Designing a minibinder against hypoxanthine-guanine phosphoribosyltransferase

The target is hypoxanthine-guanine phosphoribosyltransferase, an enzyme that recycles purine bases into nucleotides. No binding was measured: every structure and outcome here comes from computer prediction.

Target sequence: MATRSLGVVISDDEPGYDLDLFCIPHHYAEDLEKVFIPHGLIMDRTERLARDVMKEMGGHHIVALCVLKGGYKFFADLLDYIKALNRNSDGSIPMTVDFIRLKSYCNDQSTGDIKVIGGDDLSTLTGKNVLIVEDIIDTGKTMQTLLSLVKEHNPKMVKVASLLVKRTPRSVGYKPDFVGFEIPDKFVVGYALDYNEYFRDLNHVCVISETGKAKYKA

Starting binder, 64 residues: GENYSARELLNMMEEAGSDPDDRRRIAQLTLRWVVRVEEGSDDDDLRMAAIFLRFMLGRFEASQ

The two are predicted to dock like this:
């Protein structure tokens, strides 16, 4: 079984932790069922992911590319660990950061409406080790489209890091190169994951309650 | 005036050392860019970039 690591695998029957054991904003008291992934575990896992990234992608200019949809806390934390490793290496390597937003109104895998916000187009990726960073992957369709687009610009290497990957029957079979946690197909919020712009002040990945889903529904 | 892109400002923050005058200058440039977008743009993409840069600026100012 020489399979790529899927990160920390959380089982379908994982009970999680009681909210009372953690610091939870009081205004979410009835909106959450359990703490699913505590913040400390997220940080320890992210530090290890940074080491894995540098092992595979170090030694050449890395462009860290944040996929903008609101989940950029993971990008920032991962970047901090990567920078610390680069600073402490014998031959530090240039590293730059960028971001991209994908428009969801395209009706196929075409990303002709992808805009590189910040003044540069994707040609800046040519010859670089591109690390695409995402907060959660469920079907994988959007990431397959983005990978095709990025590869058209002839990077030296393209790898994908995702904090979470959902086990879902809707998956197209795409697997990121670096995975924080593989989780059941549950509705999770917190840390880098929002629901209608709520839960951004929650440090843990939590399972949302039915009350919370109804309360913050559009 | 200086018209830095969001990408340039982001990289200036990430590469900054410990010089407090330099850090203050980078923070002021970044905030000015963000406020200009927030006050003057209806472009959803630019507004998302401003939200992201404001987040990264907060992290930058909190670090010592």
């Amino acid at each position: 079984m020489a399979t790529r690591s899927l990160g920390v695998v959380i089982s379908d029957d994982e009970p999680g932790y009681d909210l009372d054991l953690f610091c939870i904003p009081h205004h979410y008291a009835e909106d959450l069922e359990k703490v699913f992934i505590p913040h400390g575990l997220i940080m320890d896992r992210t530090e290890r992911l940074a080491r894995d990234v540098m092992k595979e992608m170090g030694g050449h200019h890395i462009v860290a590319l944040c996929v903008l949809k609101g989940g950029y806390k993971f990008f920032a934390d991962l970047l901090d660990y990567i920078k610390a490793l680069n600073r402490n290496s014998d031959g530090s390597i240039p590293m730059t950061v960028d971001f991209i937003r994908l428009k969801s109104y395209c009706n196929d895998q075409s990303t002709g409406d992808i805009k590189v916000i910040g003044g540069d187009d994707l040609s800046t990726l040519t010859g670089k080790n591109v690390l695409i960073v995402e907060d959660i992957i469920d079907t994988g369709k959007t990431m397959q489209t983005l990978l095709s687009l990025v590869k058209e610009h002839n990077p030296k290497m393209v790898k994908v890091a995702s904090l979470l990957v959902k086990r879902t029957p809707r998956s197209v079979g795409y697997k990121p190169d670096f995975v924080g946690f593989e989780i059941p197909d549950k509705f999770v919020v917190g840390y880098a994951l929002d629901y209608n712009e709520y839960f951004r002040d929650l440090n843990h990945v939590c399972v949302i309650s039915e009350t919370g889903k109804a309360k913050y529904k559009a | 005036g200086e018209n830095y892109s969001a990408r340039e400002l982001l990289n200036m923050m990430e590469e900054a050392g410990s010089d407090p005058d330099d850090r203050r200058r980078i923070a002021q440039l970044t905030l000015r860019w963000v406020v200009r977008v927030e006050e003057g743009s209806d472009d959803d993409d630019l507004r998302m970039a401003a939200i992201f840069l404001r987040f990264m600026l907060g992290r930058f100012e909190a670090s010592q």

The site spans a target helix bearing F75, A76, L79, D80 and K83, a strand running from M95 to F99, and neighboring loops. Those loops supply the nonpolar L68, Y72 and I117 and the positively charged R101, K103 and K115. The binder lays its first helix along the strand and its third across the target's helix and loops.

Each mutant is made from, and compared with, the best design so far, called the current lead. The starting binder holds that place at the outset.

What does E14->F + F52->Q do?

The pair is expected to hurt. In the binder's first helix, F14 gives up a salt bridge to the target's K83 but gains a backbone hydrogen bond to it and contact with M95. In the third helix, Q52 still meets the target's L68, Y72 and F99 but loses C66 and F75, while the binder's A6 and A49 slip off F99. Glutamine probably fills this nonpolar pocket poorly, though the two effects cannot be separated.

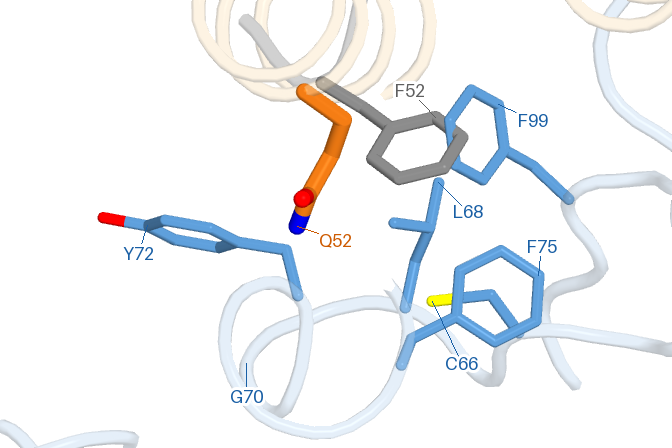
F52->Q near the target's C66, L68, Y72, F75 and F99, with the old side chain gray, the new one orange and target residues blue. The close-ups each come from a single predicted structure, whose polar contacts are dashed; the text follows the consensus of the predictions, so the two can differ.

How does N11->L fare?

It is expected to hurt badly, and the binder no longer has a reliable predicted position. N11, in the first helix, rests against the target's T96 and hydrogen-bonds to the backbone of V97. Leucine is similar in size but has no amide, which suggests that this bond helps locate the helix.

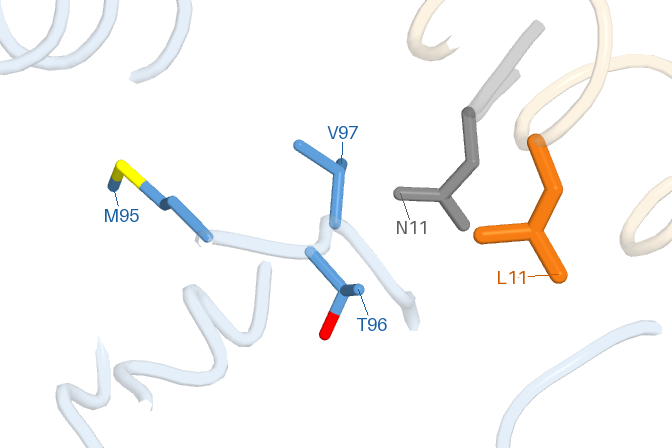
N11->L beside the target's M95, T96 and V97.

What happens with L10->F + E15->Y?

Together they are expected to hurt, leaving the binding position uncertain. In the first helix, L10 sits against the target's V97 and F99, whereas E15 only grazes M95. A ring may crowd the space that leucine fills, but the tyrosine could also contribute.

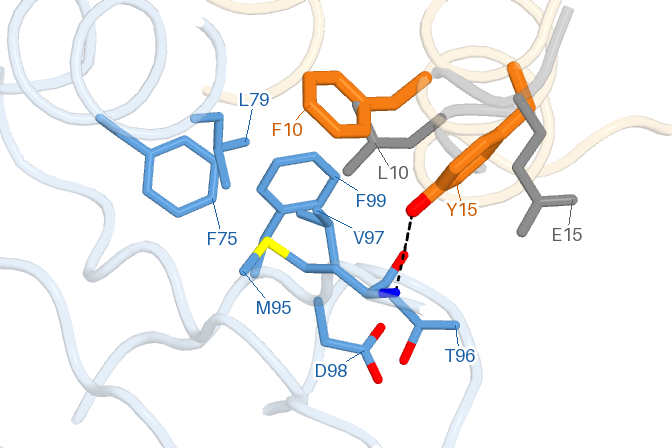
L10->F + E15->Y with the target's F75, L79 and M95 through F99.

And L10->E?

This substitution is expected to hurt severely. The model cannot place the binder with any confidence. Glutamate would put a charge against the target's nonpolar V97 and F99, probably shedding water without finding a compensating partner.

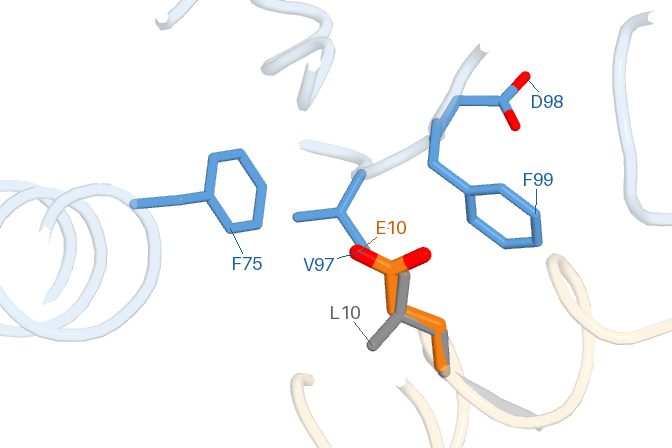
L10->E, overlaid on the current lead's pose, near the target's F75, V97, D98 and F99.

What comes of F52->Y + R59->L?

The mutant is expected to hurt a great deal, and no dependable complex emerges. Both positions lie in the third helix. Tyrosine adds a hydroxyl to the ring in the target's nonpolar pocket, while leucine cannot make the salt bridge that R59 forms with the target's D80. Either could be responsible.

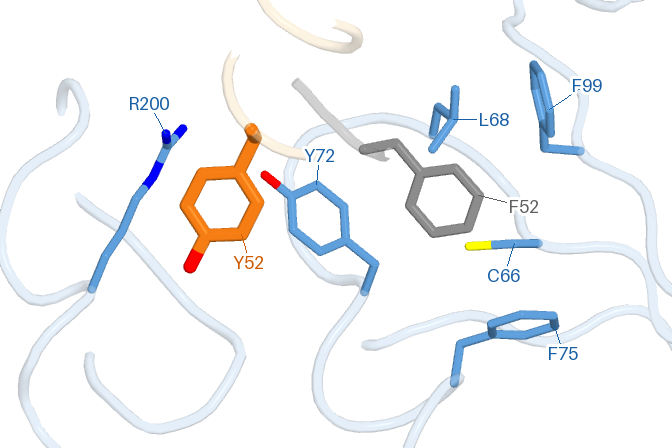
F52->Y among the target's C66, L68, Y72, F75 and F99, overlaid on the current lead's pose.

What does F52->Y do by itself?

Even alone it is expected to hurt badly, again leaving the binder without a settled position. The ring of F52 is surrounded by the target's C66, L68, Y72, F75 and F99. The pocket seems to offer a hydroxyl neither room nor a good partner. As glutamine also fills it less completely, the likely preference is for a snug, wholly nonpolar side chain.

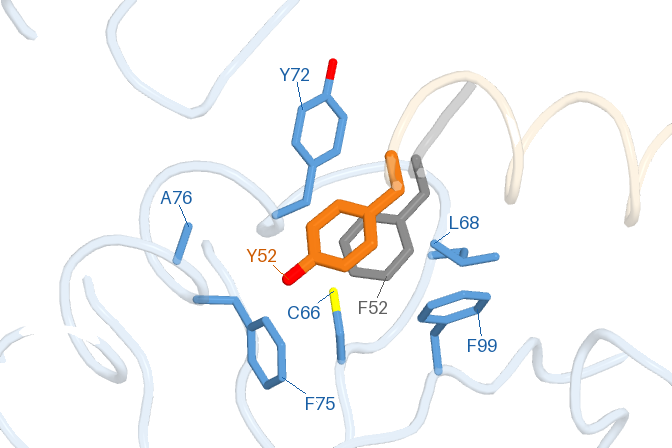
F52->Y with the target's C66, L68, Y72, F75, A76 and F99.

How about E15->K + L46->P?

These substitutions are expected to hurt, and the binder adopts a different pose. K15 loses the glutamate's faint contact with the target's M95, and binder position 46 has no steady contact before or after. Proline may distort the third helix, since it cannot donate a backbone hydrogen bond, but the contacts themselves explain little.

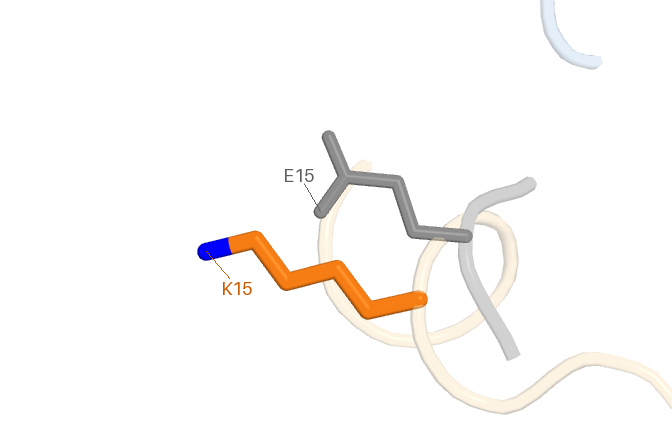
E15->K with the old and new binders superimposed and no target residue close enough to draw.

What is the effect of A6->H + D45->R?

The pair is expected to hurt heavily, with no trustworthy placement of the binder. D45, in the third helix, forms salt bridges with the target's R101, K103 and K115, so arginine would plausibly turn attraction into repulsion. Histidine also adds bulk in the first helix, where the small A6 meets the target's F99, so the charge reversal cannot take all the blame.

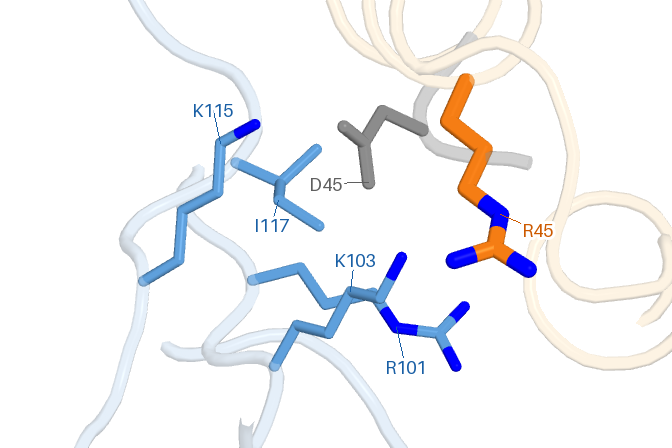
D45->R facing the target's R101, K103, K115 and I117.

Where does D45->E + F52->Y lead?

It is expected to hurt sharply, and the docking becomes unreliable. Glutamate keeps the negative charge facing the target's basic cluster while lengthening its reach. Because the tyrosine is already so damaging alone, this mutant says little about whether that extra length is tolerated.

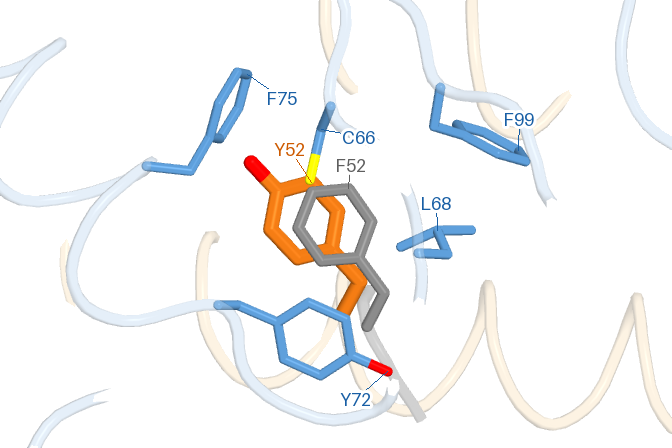
F52->Y within the target's C66, L68, Y72, F75 and F99.

What about A49->W + F52->Y?

This combination is expected to hurt greatly, and no convincing arrangement appears. A49, one helical turn from F52 in the binder, tucks against the target's F99 and I117. Tryptophan may be too large there, but the tyrosine is enough to account for the result.

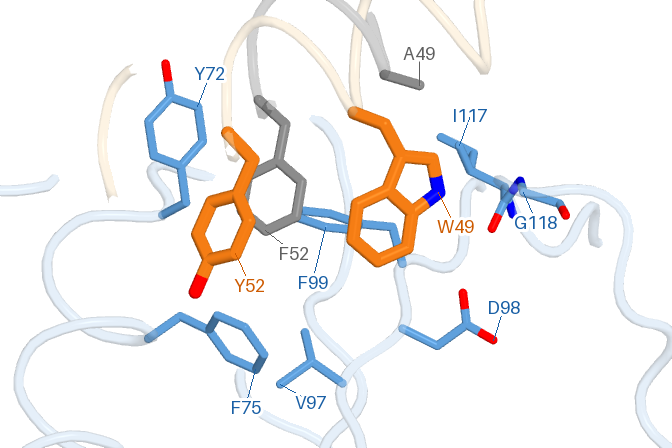
A49->W + F52->Y near the target's Y72, F75, V97, F99 and I117.

How does E14->D + R59->Y turn out?

The two are expected to hurt substantially, leaving the binder's placement in doubt. Aspartate is shorter than E14 and may hold its charge close to the target's nonpolar L79 and V97. Tyrosine cannot reproduce R59's salt bridge with the target's D80. Their individual costs remain unknown.

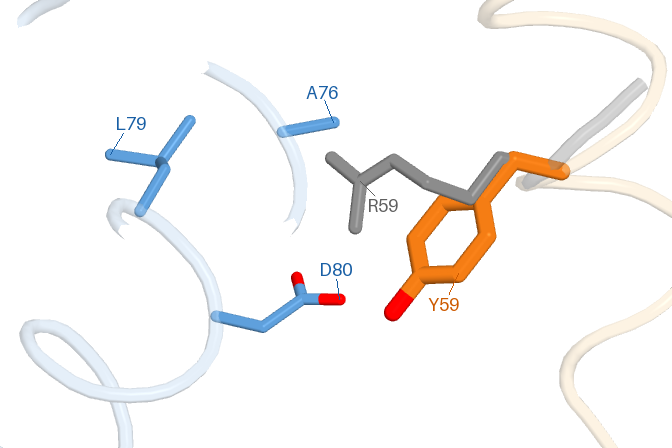
R59->Y, overlaid on the current lead's pose, beside the target's A76, L79 and D80.

What does S5->V change?

It is expected to make little difference, so the current lead stays. S5, in the loop before the first helix, only brushes the target's G118 and G119. Valine makes no lasting contact, although the binder's N3 now meets G118. This edge of the interface appears to matter little.

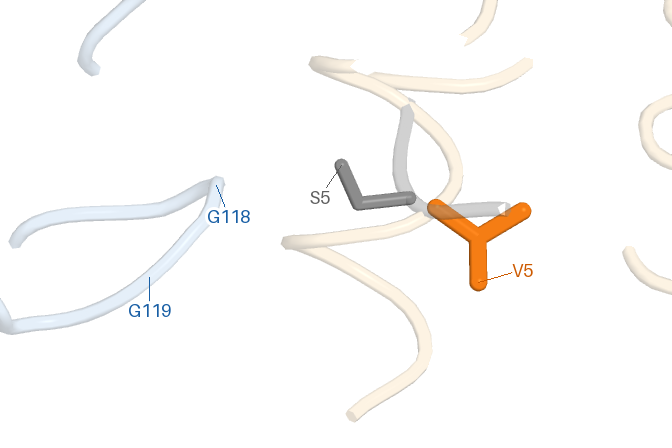
S5->V near the target's G118 and G119.

What follows from A6->F + E14->D?

The mutant is expected to hurt badly, and its position on the target is unresolved. Phenylalanine may be too bulky where A6 meets the target's F99, and aspartate again shortens the side chain lying beside the target's L79, K83 and V97. Neither substitution is tested alone, so both remain suspects.

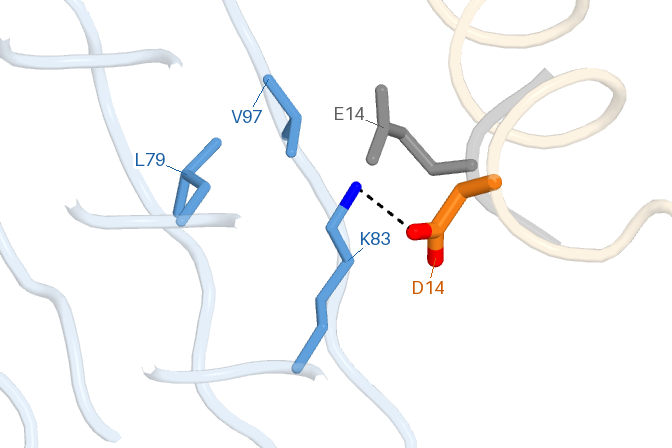
E14->D beside the target's L79, K83 and V97.

And R24->A?

The expected effect is about neutral, and the substitution is not kept. Position 24, in the binder's second helix, makes no steady target contact with either side chain. Elsewhere, the binder's L10 loses contact with the target's F99 and its D45 loses the salt bridge to K115, apparently at little cost.

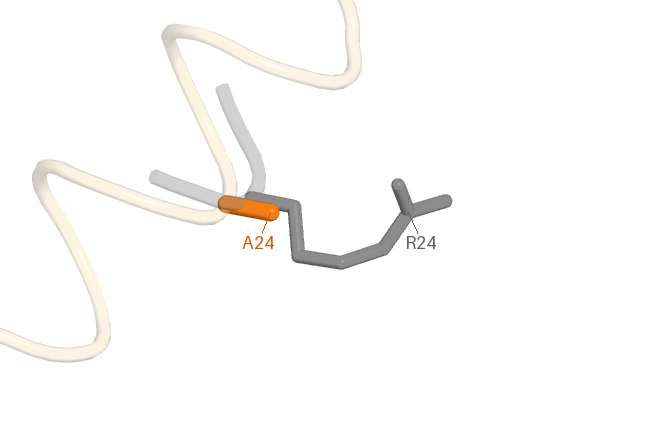
R24->A, with no target residue close enough to draw.

What does E14->Q do?

It is expected to help, and this mutant becomes the current lead. Q14 still lies against the target's L79 and V97, and a hydrogen bond to K83 replaces the salt bridge. The binder's D45 loses its bridge to the target's K115, yet the design improves. A neutral side chain probably sits more comfortably than a charged one on this largely nonpolar patch.

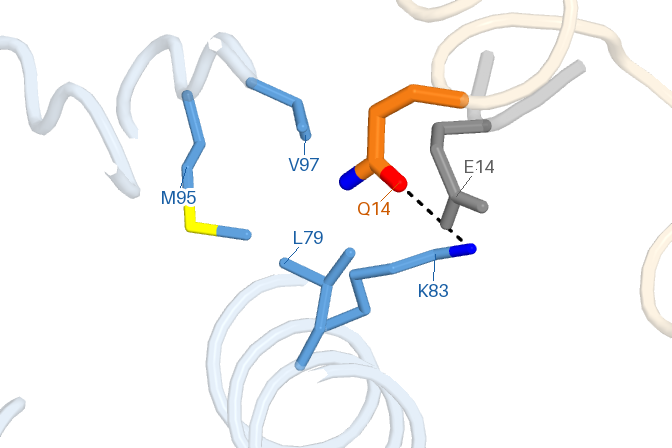
E14->Q with the target's L79, K83, M95 and V97.

How does R7->K + F55->L fare?

The pair is expected to hurt considerably. In the first helix, K7 keeps the current lead's salt bridge to the target's D98 but trades contact with D120 for G118, adding a backbone hydrogen bond with I117. In the third helix, L55 holds the target's Y72 and A76 but loses K73. The binder's Q14 also leaves the target's L79 and V97, while M48 moves from R101 toward K69 and Y72. The binder seems to shift, and its new contacts apparently do not repay those lost.

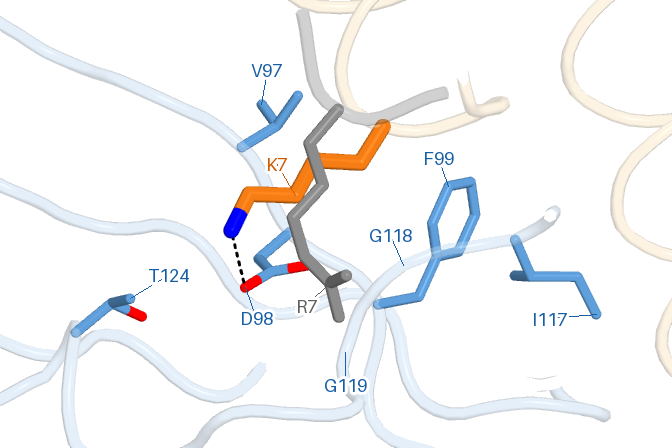
R7->K near the target's D98, F99, I117 and G118.

What happens with L10->W + F55->G?

These substitutions are expected to hurt severely, and the model finds no credible way to seat the binder. Tryptophan may overfill the space where L10 meets the target's F99. Glycine removes the ring covering the target's Y72, K73 and A76, and also tends to destabilize helices. Either could explain the outcome.

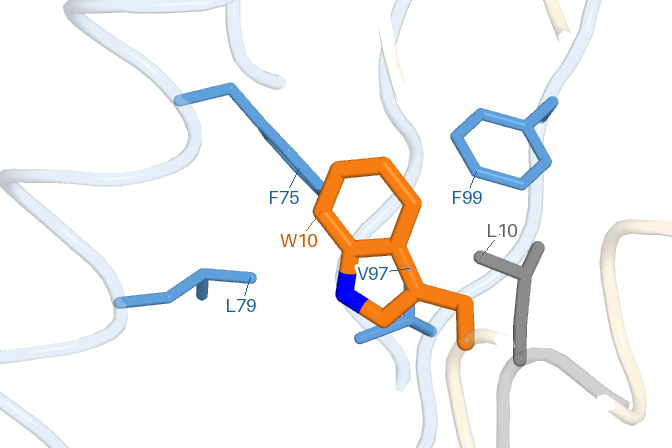
L10->W among the target's F75, L79, V97 and F99.

What comes of Q14->F + I51->A?

Together they are expected to help, and the mutant becomes the current lead. F14 retains the target's L79, K83 and V97, reaches M95 and makes a backbone hydrogen bond to K83. Position 51, in the third helix, only skims the target's Y72 before and after. The binder's D45 gains a salt bridge with the target's K103, and M48 gains contact with K69. Broader nonpolar coverage by F14 is a plausible reason, though the alanine may contribute. It also suggests that Q52 was the liability when F14 appeared earlier.

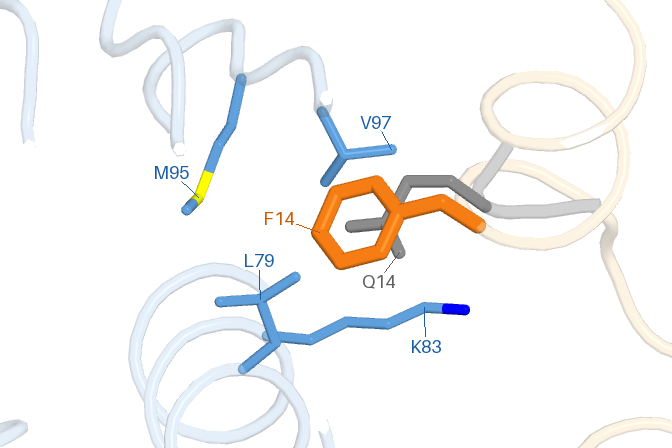
Q14->F against the target's L79, K83, M95 and V97.

Which design is best overall?

It is this last mutant, which differs from the start by E14->F + I51->A, with position 14 passing through glutamine on the way. It is predicted to be far better than the starting binder, and its interface is modelled with confidence.

Final binder: GENYSARELLNMMFEAGSDPDDRRRIAQLTLRWVVRVEEGSDDDDLRMAAAFLRFMLGRFEASQ

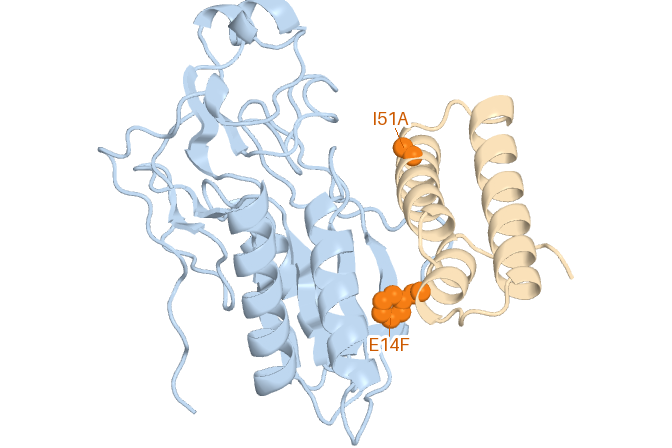
The final complex, with the target pale blue, the binder pale orange and the side chains that differ from the start as orange spheres.

What does this target want from a binder?

The predictions favor a closely fitted nonpolar center with a well-placed hydrogen bond beside it. Single substitutions give the clearest evidence: the binder does best with F52 in the pocket formed by the target's C66, L68, Y72, F75 and F99, with L10 against V97 and F99, and with N11 bonded to the backbone of V97. At binder position 14, they favor an uncharged side chain over the target's L79 and V97, with phenylalanine in the best design.

The remaining preferences are less certain, because they rest on modelled contacts and paired substitutions. They point to small residues at binder positions 6 and 49 beside the target's F99, M48 against the target's L68, and an aromatic ring at binder position 55 over the target's Y72 and A76. Around the rim they favor complementary charges: the binder's D45 facing the target's R101, K103 and K115, its R7 facing D98, and its R59 facing D77 and D80.

The predictions weigh most clearly against a hydroxyl on the binder's ring at 52, a negative charge at 10 and loss of the amide at 11. More tentatively, they discourage bulky residues at 6 and 10, aspartate at 14, a positive charge at 45, and proline or glycine within the third helix.